A sheet with exposed hydrophobic side chains poses a problem of fit: a binder must cover the greasy patch while accommodating the polar and charged groups beside it. Here that surface belonged to an acetyltransferase from Halobacteria, and the binder was a nanobody. Every structure and binding outcome described here was computed, not measured.

Target sequence: MTDSKPYDEERIILVAVEDGEFAGFVYAKREQTVPTFQRSYDLHVIEVYVREASRQQGVASELLAAVESREKARECEWASVVVHVDNHTAQSLYEDHGFDVKRKFFAKRLE

Starting nanobody: DVQLVESGGGSVQAGGSLRLSCAASGKSLSDYFMGWFRQAPGKEREGVAAGFPAFNGFYYADSVKGRFTVSLDNAENTVYLQMNSLKPEDTALYYCAASETPSSLFFDPDVYDYWGQGTQVTVSS

Modelled complex:
Amino acid sequence: MTDSKPYDEERIILVAVEDGEFAGFVYAKREQTVPTFQRSYDLHVIEVYVREASRQQGVASELLAAVESREKARECEWASVVVHVDNHTAQSLYEDHGFDVKRKFFAKRLE
Amino acid sequence: DVQLVESGGGSVQAGGSLRLSCAASGKSLSDYFMGWFRQAPGKEREGVAAGFPAFNGFYYADSVKGRFTVSLDNAENTVYLQMNSLKPEDTALYYCAASETPSSLFFDPDVYDYWGQGTQVTVSS
Repeated sequence: MTDSKPYDEERIILVAVEDGEFAGFVYAKREQTVPTFQRSYDLHVIEVYVREASRQQGVASELLAAVESREKARECEWASVVVHVDNHTAQSLYEDHGFDVKRKFFAKRLE
Repeated sequence: DVQLVESGGGSVQAGGSLRLSCAASGKSLSDYFMGWFRQAPGKEREGVAAGFPAFNGFYYADSVKGRFTVSLDNAENTVYLQMNSLKPEDTALYYCAASETPSSLFFDPDVYDYWGQGTQVTVSS
């Protein structure tokens, strides 16, 4: 990972604990969108994890809502996430929270 | 960079308890994703506990769940591994590890950037 970055970047971590036990986390990065006079940031969601025993209880949705609400108040205008095409559970989670597909990544094996 | 030093290892009888320490210098451990690992002779390094000291949110390997507990002393910048009801199969060199980024691959050593040198735990029957 290179350390040459022209913009501000802040890592954001929220952790869910249920009944004193770890339940899940969200990891995101807040990054300034342009190095200008405008104070505009993007929230790049990197991972939402919920341990198996805590799934189907809305923990992932609560973590997402919490990080979005907090970072919107801190001048984030856009949120983004990258999800593997085969991860339908994650895709549904993000669609339920208003994420739309903006780009497709195409890859192939060179033979 | 953070430097990690484990201590508190030793020899105990089966059923006994030990408390390992992972002291950090340079940066606060509350800002890190942390793991405890162990390696027995002839075996691969395996994860024991991993998670978030600042939130007291740790995920435990099934083999130690209910017997091992992680805690943070923020004032001493030290994470503890309390090991109760020790068994001979807990005999290993124990490491603490830290990463600036969290991962759901809790027990993958490649996730962690900083490692201590380890402290030996020996449990006799």

Residues are numbered sequentially along each chain, not by an antibody scheme. The target's strands displayed I13, V15, V17, F22, F25, Y27 and Y49, alongside charged R11 and E47. The nanobody met them with F52, F55 and Y59 from CDR2, and E100, T101, P102, S104 and F106 from CDR3. Each variant was made from, and compared with, the best design so far, called the template.

The swap F52L in CDR2 was predicted to bind worse. The phenylalanine had rested against target I13, V15, F22 and F25, whereas the leucine variant could not be placed reliably. Leucine is also hydrophobic, so the patch may depend on the ring's breadth and shape.

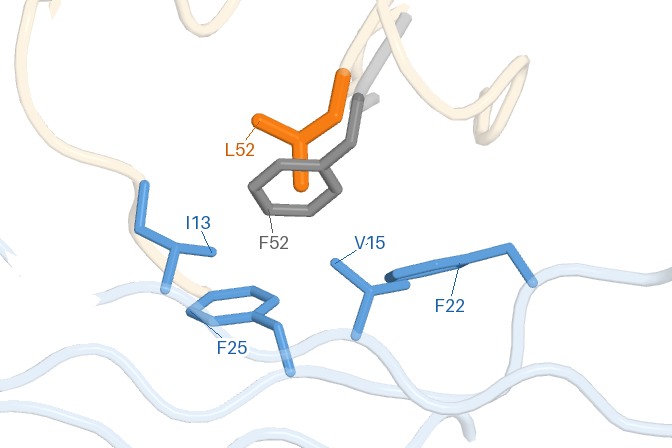
F52L beside target I13, V15, F22 and F25, with the old side chain gray, the new one orange and target residues blue. These views use one predicted model apiece and draw its polar contacts as dashes; the description keeps to bonds found in a majority of the models.

F55Y/G57I/T101D was predicted to bind better and became the template. In CDR2, Y55 kept the contact with target V15, reached I13 and formed a hydrogen bond to the I13 backbone, something its added hydroxyl makes possible. G57 had only grazed target F22, while I57 lay against V15, V17 and F22. In CDR3, D101 stayed against target Y27 and added a hydrogen bond to it, as suits a carboxylate. Because the swaps came together, none could be credited alone.

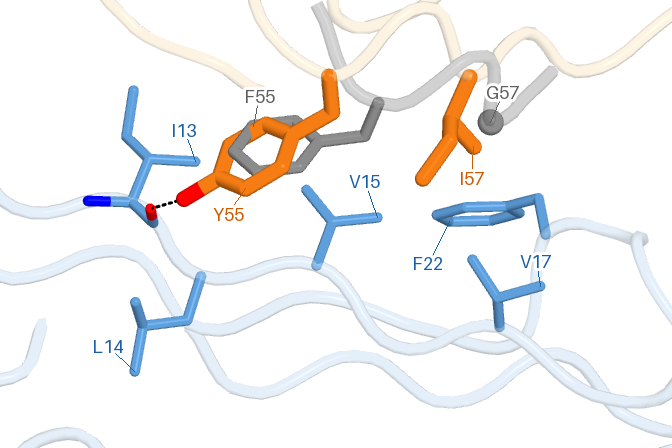
F55Y and G57I with target I13, L14, V15, V17 and F22.

In CDR3, P102F was expected to hurt. Proline had nestled against target I13, F25 and Y27, and phenylalanine lost F25 despite being larger. Elsewhere, binder D101 gained a salt bridge to target K29, binder I57 left target V17, and framework K65 lost both a salt bridge to target E21 and an unfavorable approach to target R51. Proline's compact, rigid ring probably helped seat the loop.

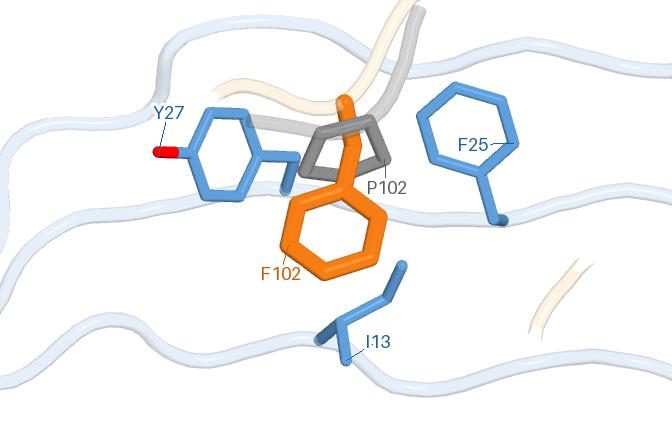
P102F with target I13, F25 and Y27.

The CDR2 variant F58L was expected to be a much weaker binder. F58 had made only glancing contact with target F22, yet with leucine no dependable binding arrangement emerged. Contacts did not explain so large a loss, though the ring might support the nanobody's own structure.

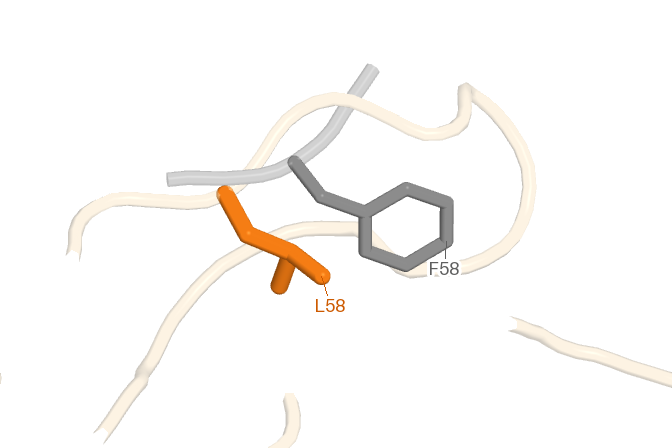
Close-up of the F58L swap in the nanobody.

Combining F52I/I57A/S104R gave a variant predicted to bind far worse, with no trustworthy placement on the target. In the template, F52 and I57 had covered the hydrophobic patch, while S104 hydrogen-bonded to target E47 and leaned on Y49. Arginine can pair with glutamate, but may have been too long for serine's place. Losing the F52 ring was another plausible cause, and the effects could not be separated.

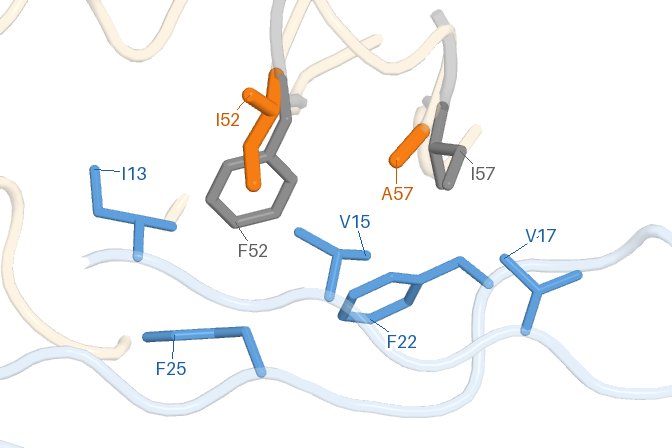
F52I and I57A laid onto the earlier design's pose, with target I13, V15, V17, F22 and F25.

D101F was expected to hurt badly. Aspartate had touched target Y27 and hydrogen-bonded to it, while the phenylalanine variant yielded no reliable complex. A bulky nonpolar ring cannot keep that bond, and probably suited the nearby target R11 and K29 poorly.

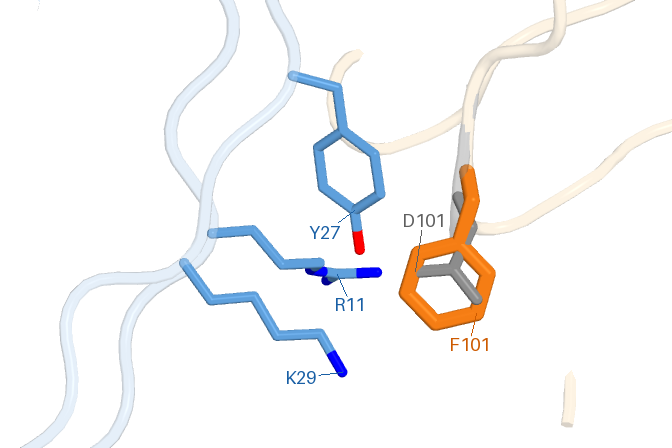
D101F with target R11, Y27 and K29.

With I57Y, the nanobody was predicted to bind worse. Tyrosine kept target F22 and reached R51, but gave up V15 and V17. Its neighbors suffered too: binder F52 lost target I13 and V15, and binder Y55 no longer packed against I13. The large ring seemed to displace CDR2 from the patch.

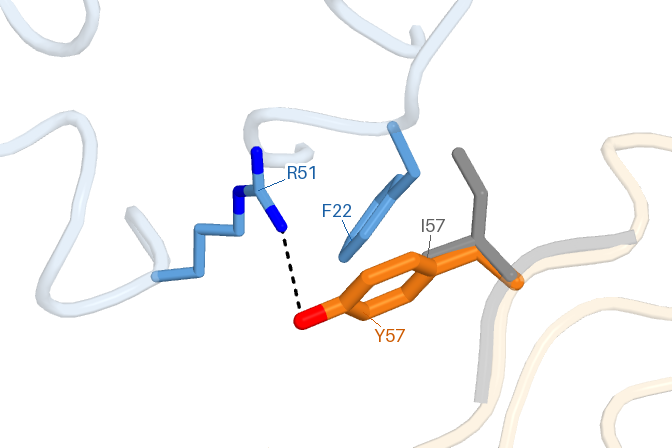
I57Y with target F22 and R51, the old binder laid onto the new pose.

Y59D left predicted binding about the same, and the template was retained. This CDR2 tyrosine had touched target F22 and R51. Aspartate kept only F22, while binder A54 and Y55 picked up contact with target Y7. Either those changes balanced out or the ring at 59 contributed little.

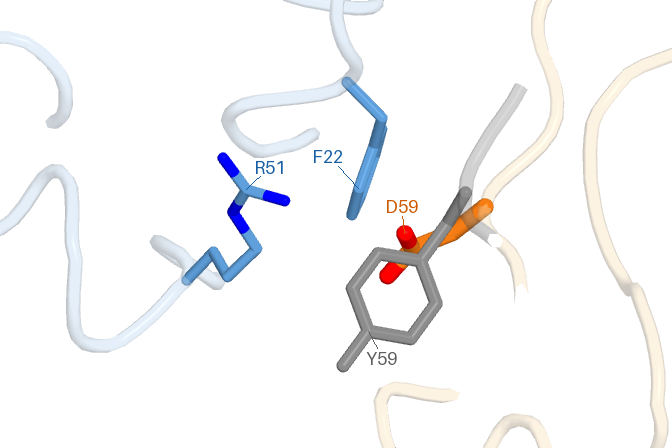
Y59D with target F22 and R51.

The conservative swap D101E was expected to give a weaker binder. Glutamate still lay against target Y27 but lost the hydrogen bond. Since the charge was unchanged, the extra methylene probably put the carboxylate in a less useful place.

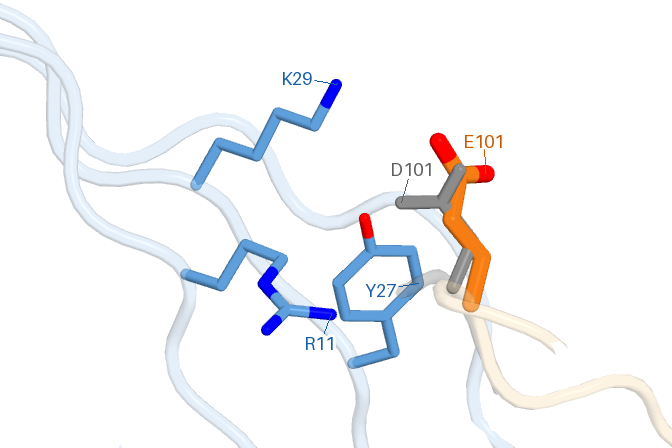
D101E with target R11, Y27 and K29.

At the same position, D101W was predicted to bind far worse. Aspartate's polar contact with target Y27 gave way to a complex too uncertain to interpret. As with phenylalanine, the likely trouble was a large aromatic group replacing a small acid near positive charges.

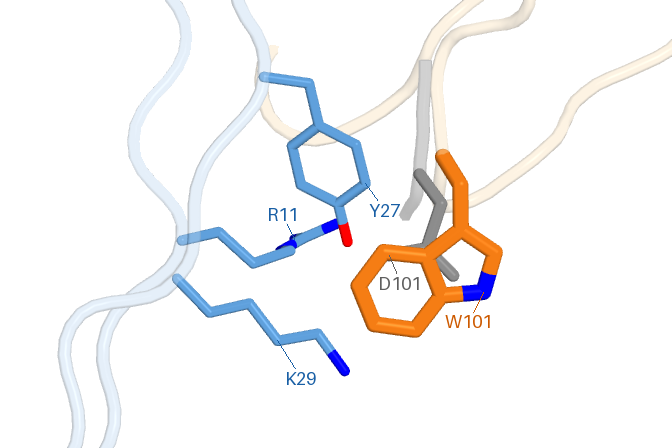
D101W with target R11, Y27 and K29.

Y55I was expected to make little difference and was not carried forward. Isoleucine held on to target V15 but lost both the packing and the backbone hydrogen bond with I13, and binder I57 slipped off V15. This suggested that hydrophobic cover of V15 was enough at position 55, and that the hydrogen bond was dispensable.

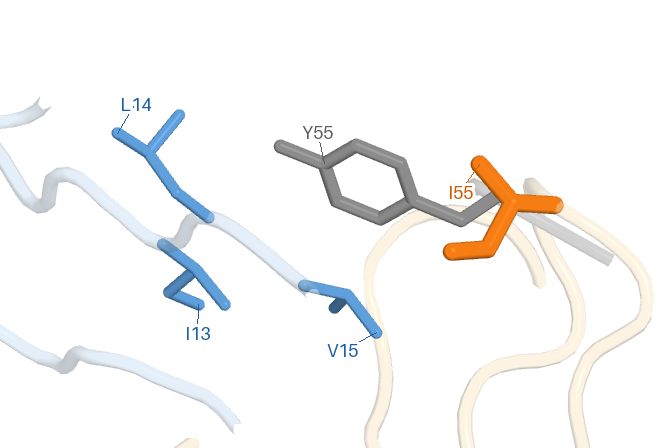
Y55I with target I13, L14 and V15.

F52Y/Y55L/F106Y was expected to be a far weaker binder, and its position on the target was unresolved. Binder F52 had sat on the hydrophobic patch, Y55 on target I13 and V15, and F106 on target F22, F25 and Y49. Burying hydroxyls without partners is costly, which could explain trouble with the new tyrosines, although none of these swaps was tested alone.

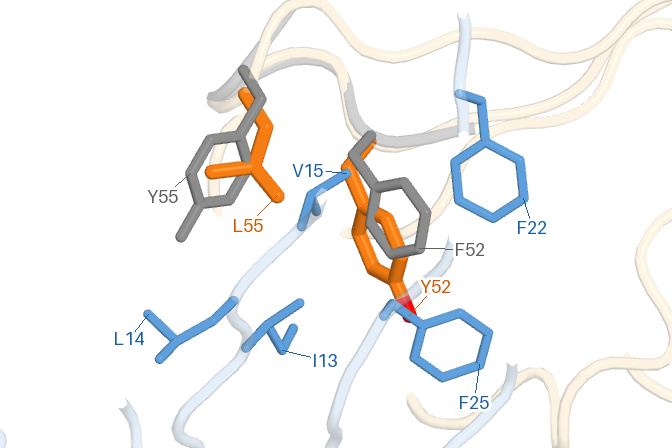
F52Y and Y55L laid onto the earlier design's pose, with target I13, L14, V15, F22 and F25.

Within CDR3, D101E/P102K/F106W was predicted to bind much worse. The original residues had spanned target I13, F22, F25, Y27 and Y49, and no credible arrangement replaced those contacts. D101E had already been unfavorable alone. A flexible, charged lysine on a hydrophobic surface and a larger ring at 106 may have added to the damage.

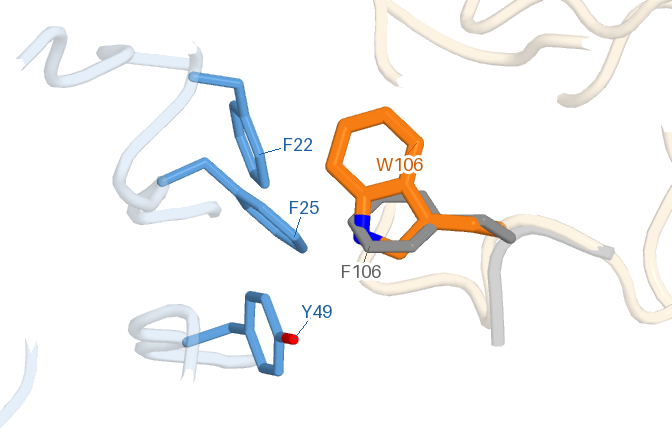
F106W laid onto the earlier design's pose, with target F22, F25 and Y49.

S103V, also in CDR3, was expected to hurt considerably. Serine had just brushed target F25 and E47. Valine brushed only F25, and binder F106 lost its contact with that residue. The branched side chain may have distorted the loop, since the light direct contacts hardly accounted for the size of the effect.

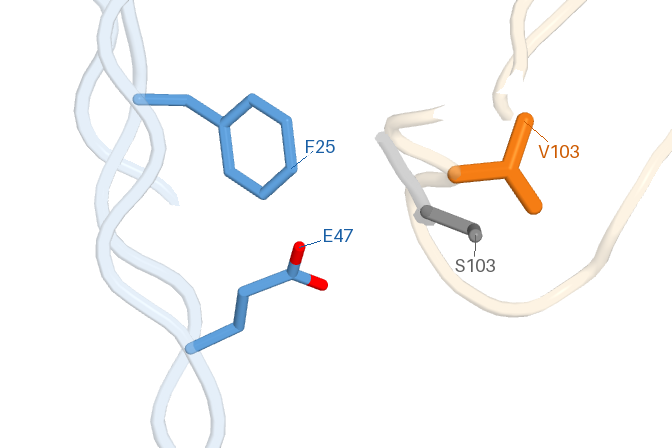
S103V with target F25 and E47.

I57A on its own was predicted to bind better and became the new template. Alanine kept target F22 but gave up V15 and V17. Binder Y55 also stopped packing against target I13, and binder K65 lost its salt bridge to target E21. These losses did not explain the gain, but a small side chain may have let CDR2 settle with less strain. The result also pointed to F52I, S104R or the combination as the problem in the earlier variant containing I57A.

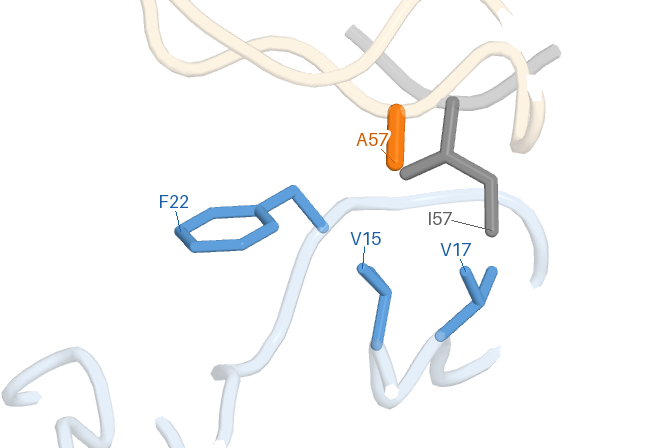
I57A with target V15, V17 and F22.

Made on this template, D101E was again expected to hurt. Aspartate here had a salt bridge to target R11 as well as its contacts with Y27. Glutamate kept the Y27 packing and hydrogen bond but paired with target K29 instead. Binder E100 also lost its salt bridge to R11, and binder F106 left target F25. Binder Y59 gained contact with target R51 and binder K65 moved clear of that like charge, apparently without compensating. In both templates, the shorter acid seemed to fit better.

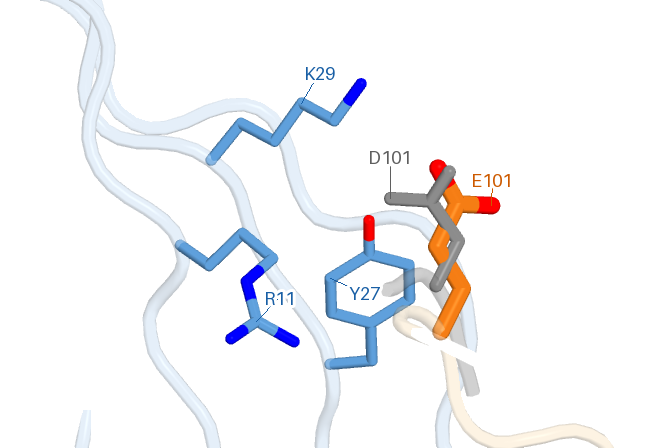
D101E in the A57 background, with target R11, Y27 and K29.

The best design overall carried F55Y/G57A/T101D relative to the starting nanobody. It was predicted to bind far better than the start, with moderate confidence in the modelled interface.

Final nanobody: DVQLVESGGGSVQAGGSLRLSCAASGKSLSDYFMGWFRQAPGKEREGVAAGFPAYNAFYYADSVKGRFTVSLDNAENTVYLQMNSLKPEDTALYYCAASEDPSSLFFDPDVYDYWGQGTQVTVSS

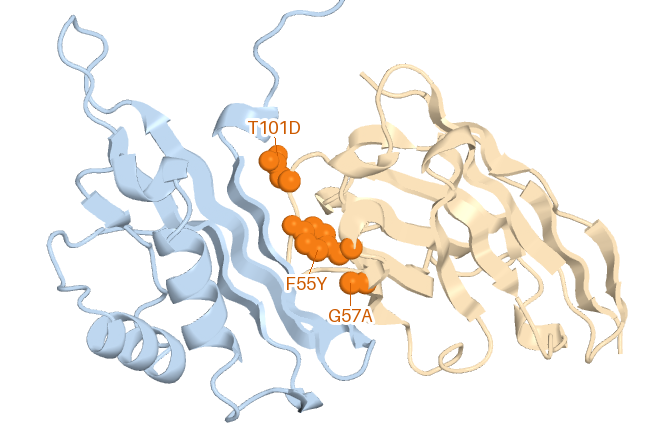
The final complex, with the target pale blue, the binder pale orange and side chains that differ from the start as orange spheres.

For this target, the predictions favored a close-fitting hydrophobic center: binder F52 over target I13, V15, F22 and F25, compact P102 against I13, F25 and Y27, and F106 against F22, F25 and Y49. Single swaps supported F52 and P102, whereas F106 was changed only in combinations. Beside that center they favored well-placed polar groups, with the binder's short acid D101 engaging target R11 and Y27, E100 also pairing with R11, and S104 hydrogen-bonding to target E47.

Binder position 57 did best with alanine, while 55 tolerated isoleucine and 59 tolerated aspartate. The predictions argued against aromatic bulk at 57, 101 or 102, a longer acid at 101, and loss of the ring at 52. They also favored keeping F58 and S103, where modest swaps carried large predicted costs even though those residues scarcely met the target.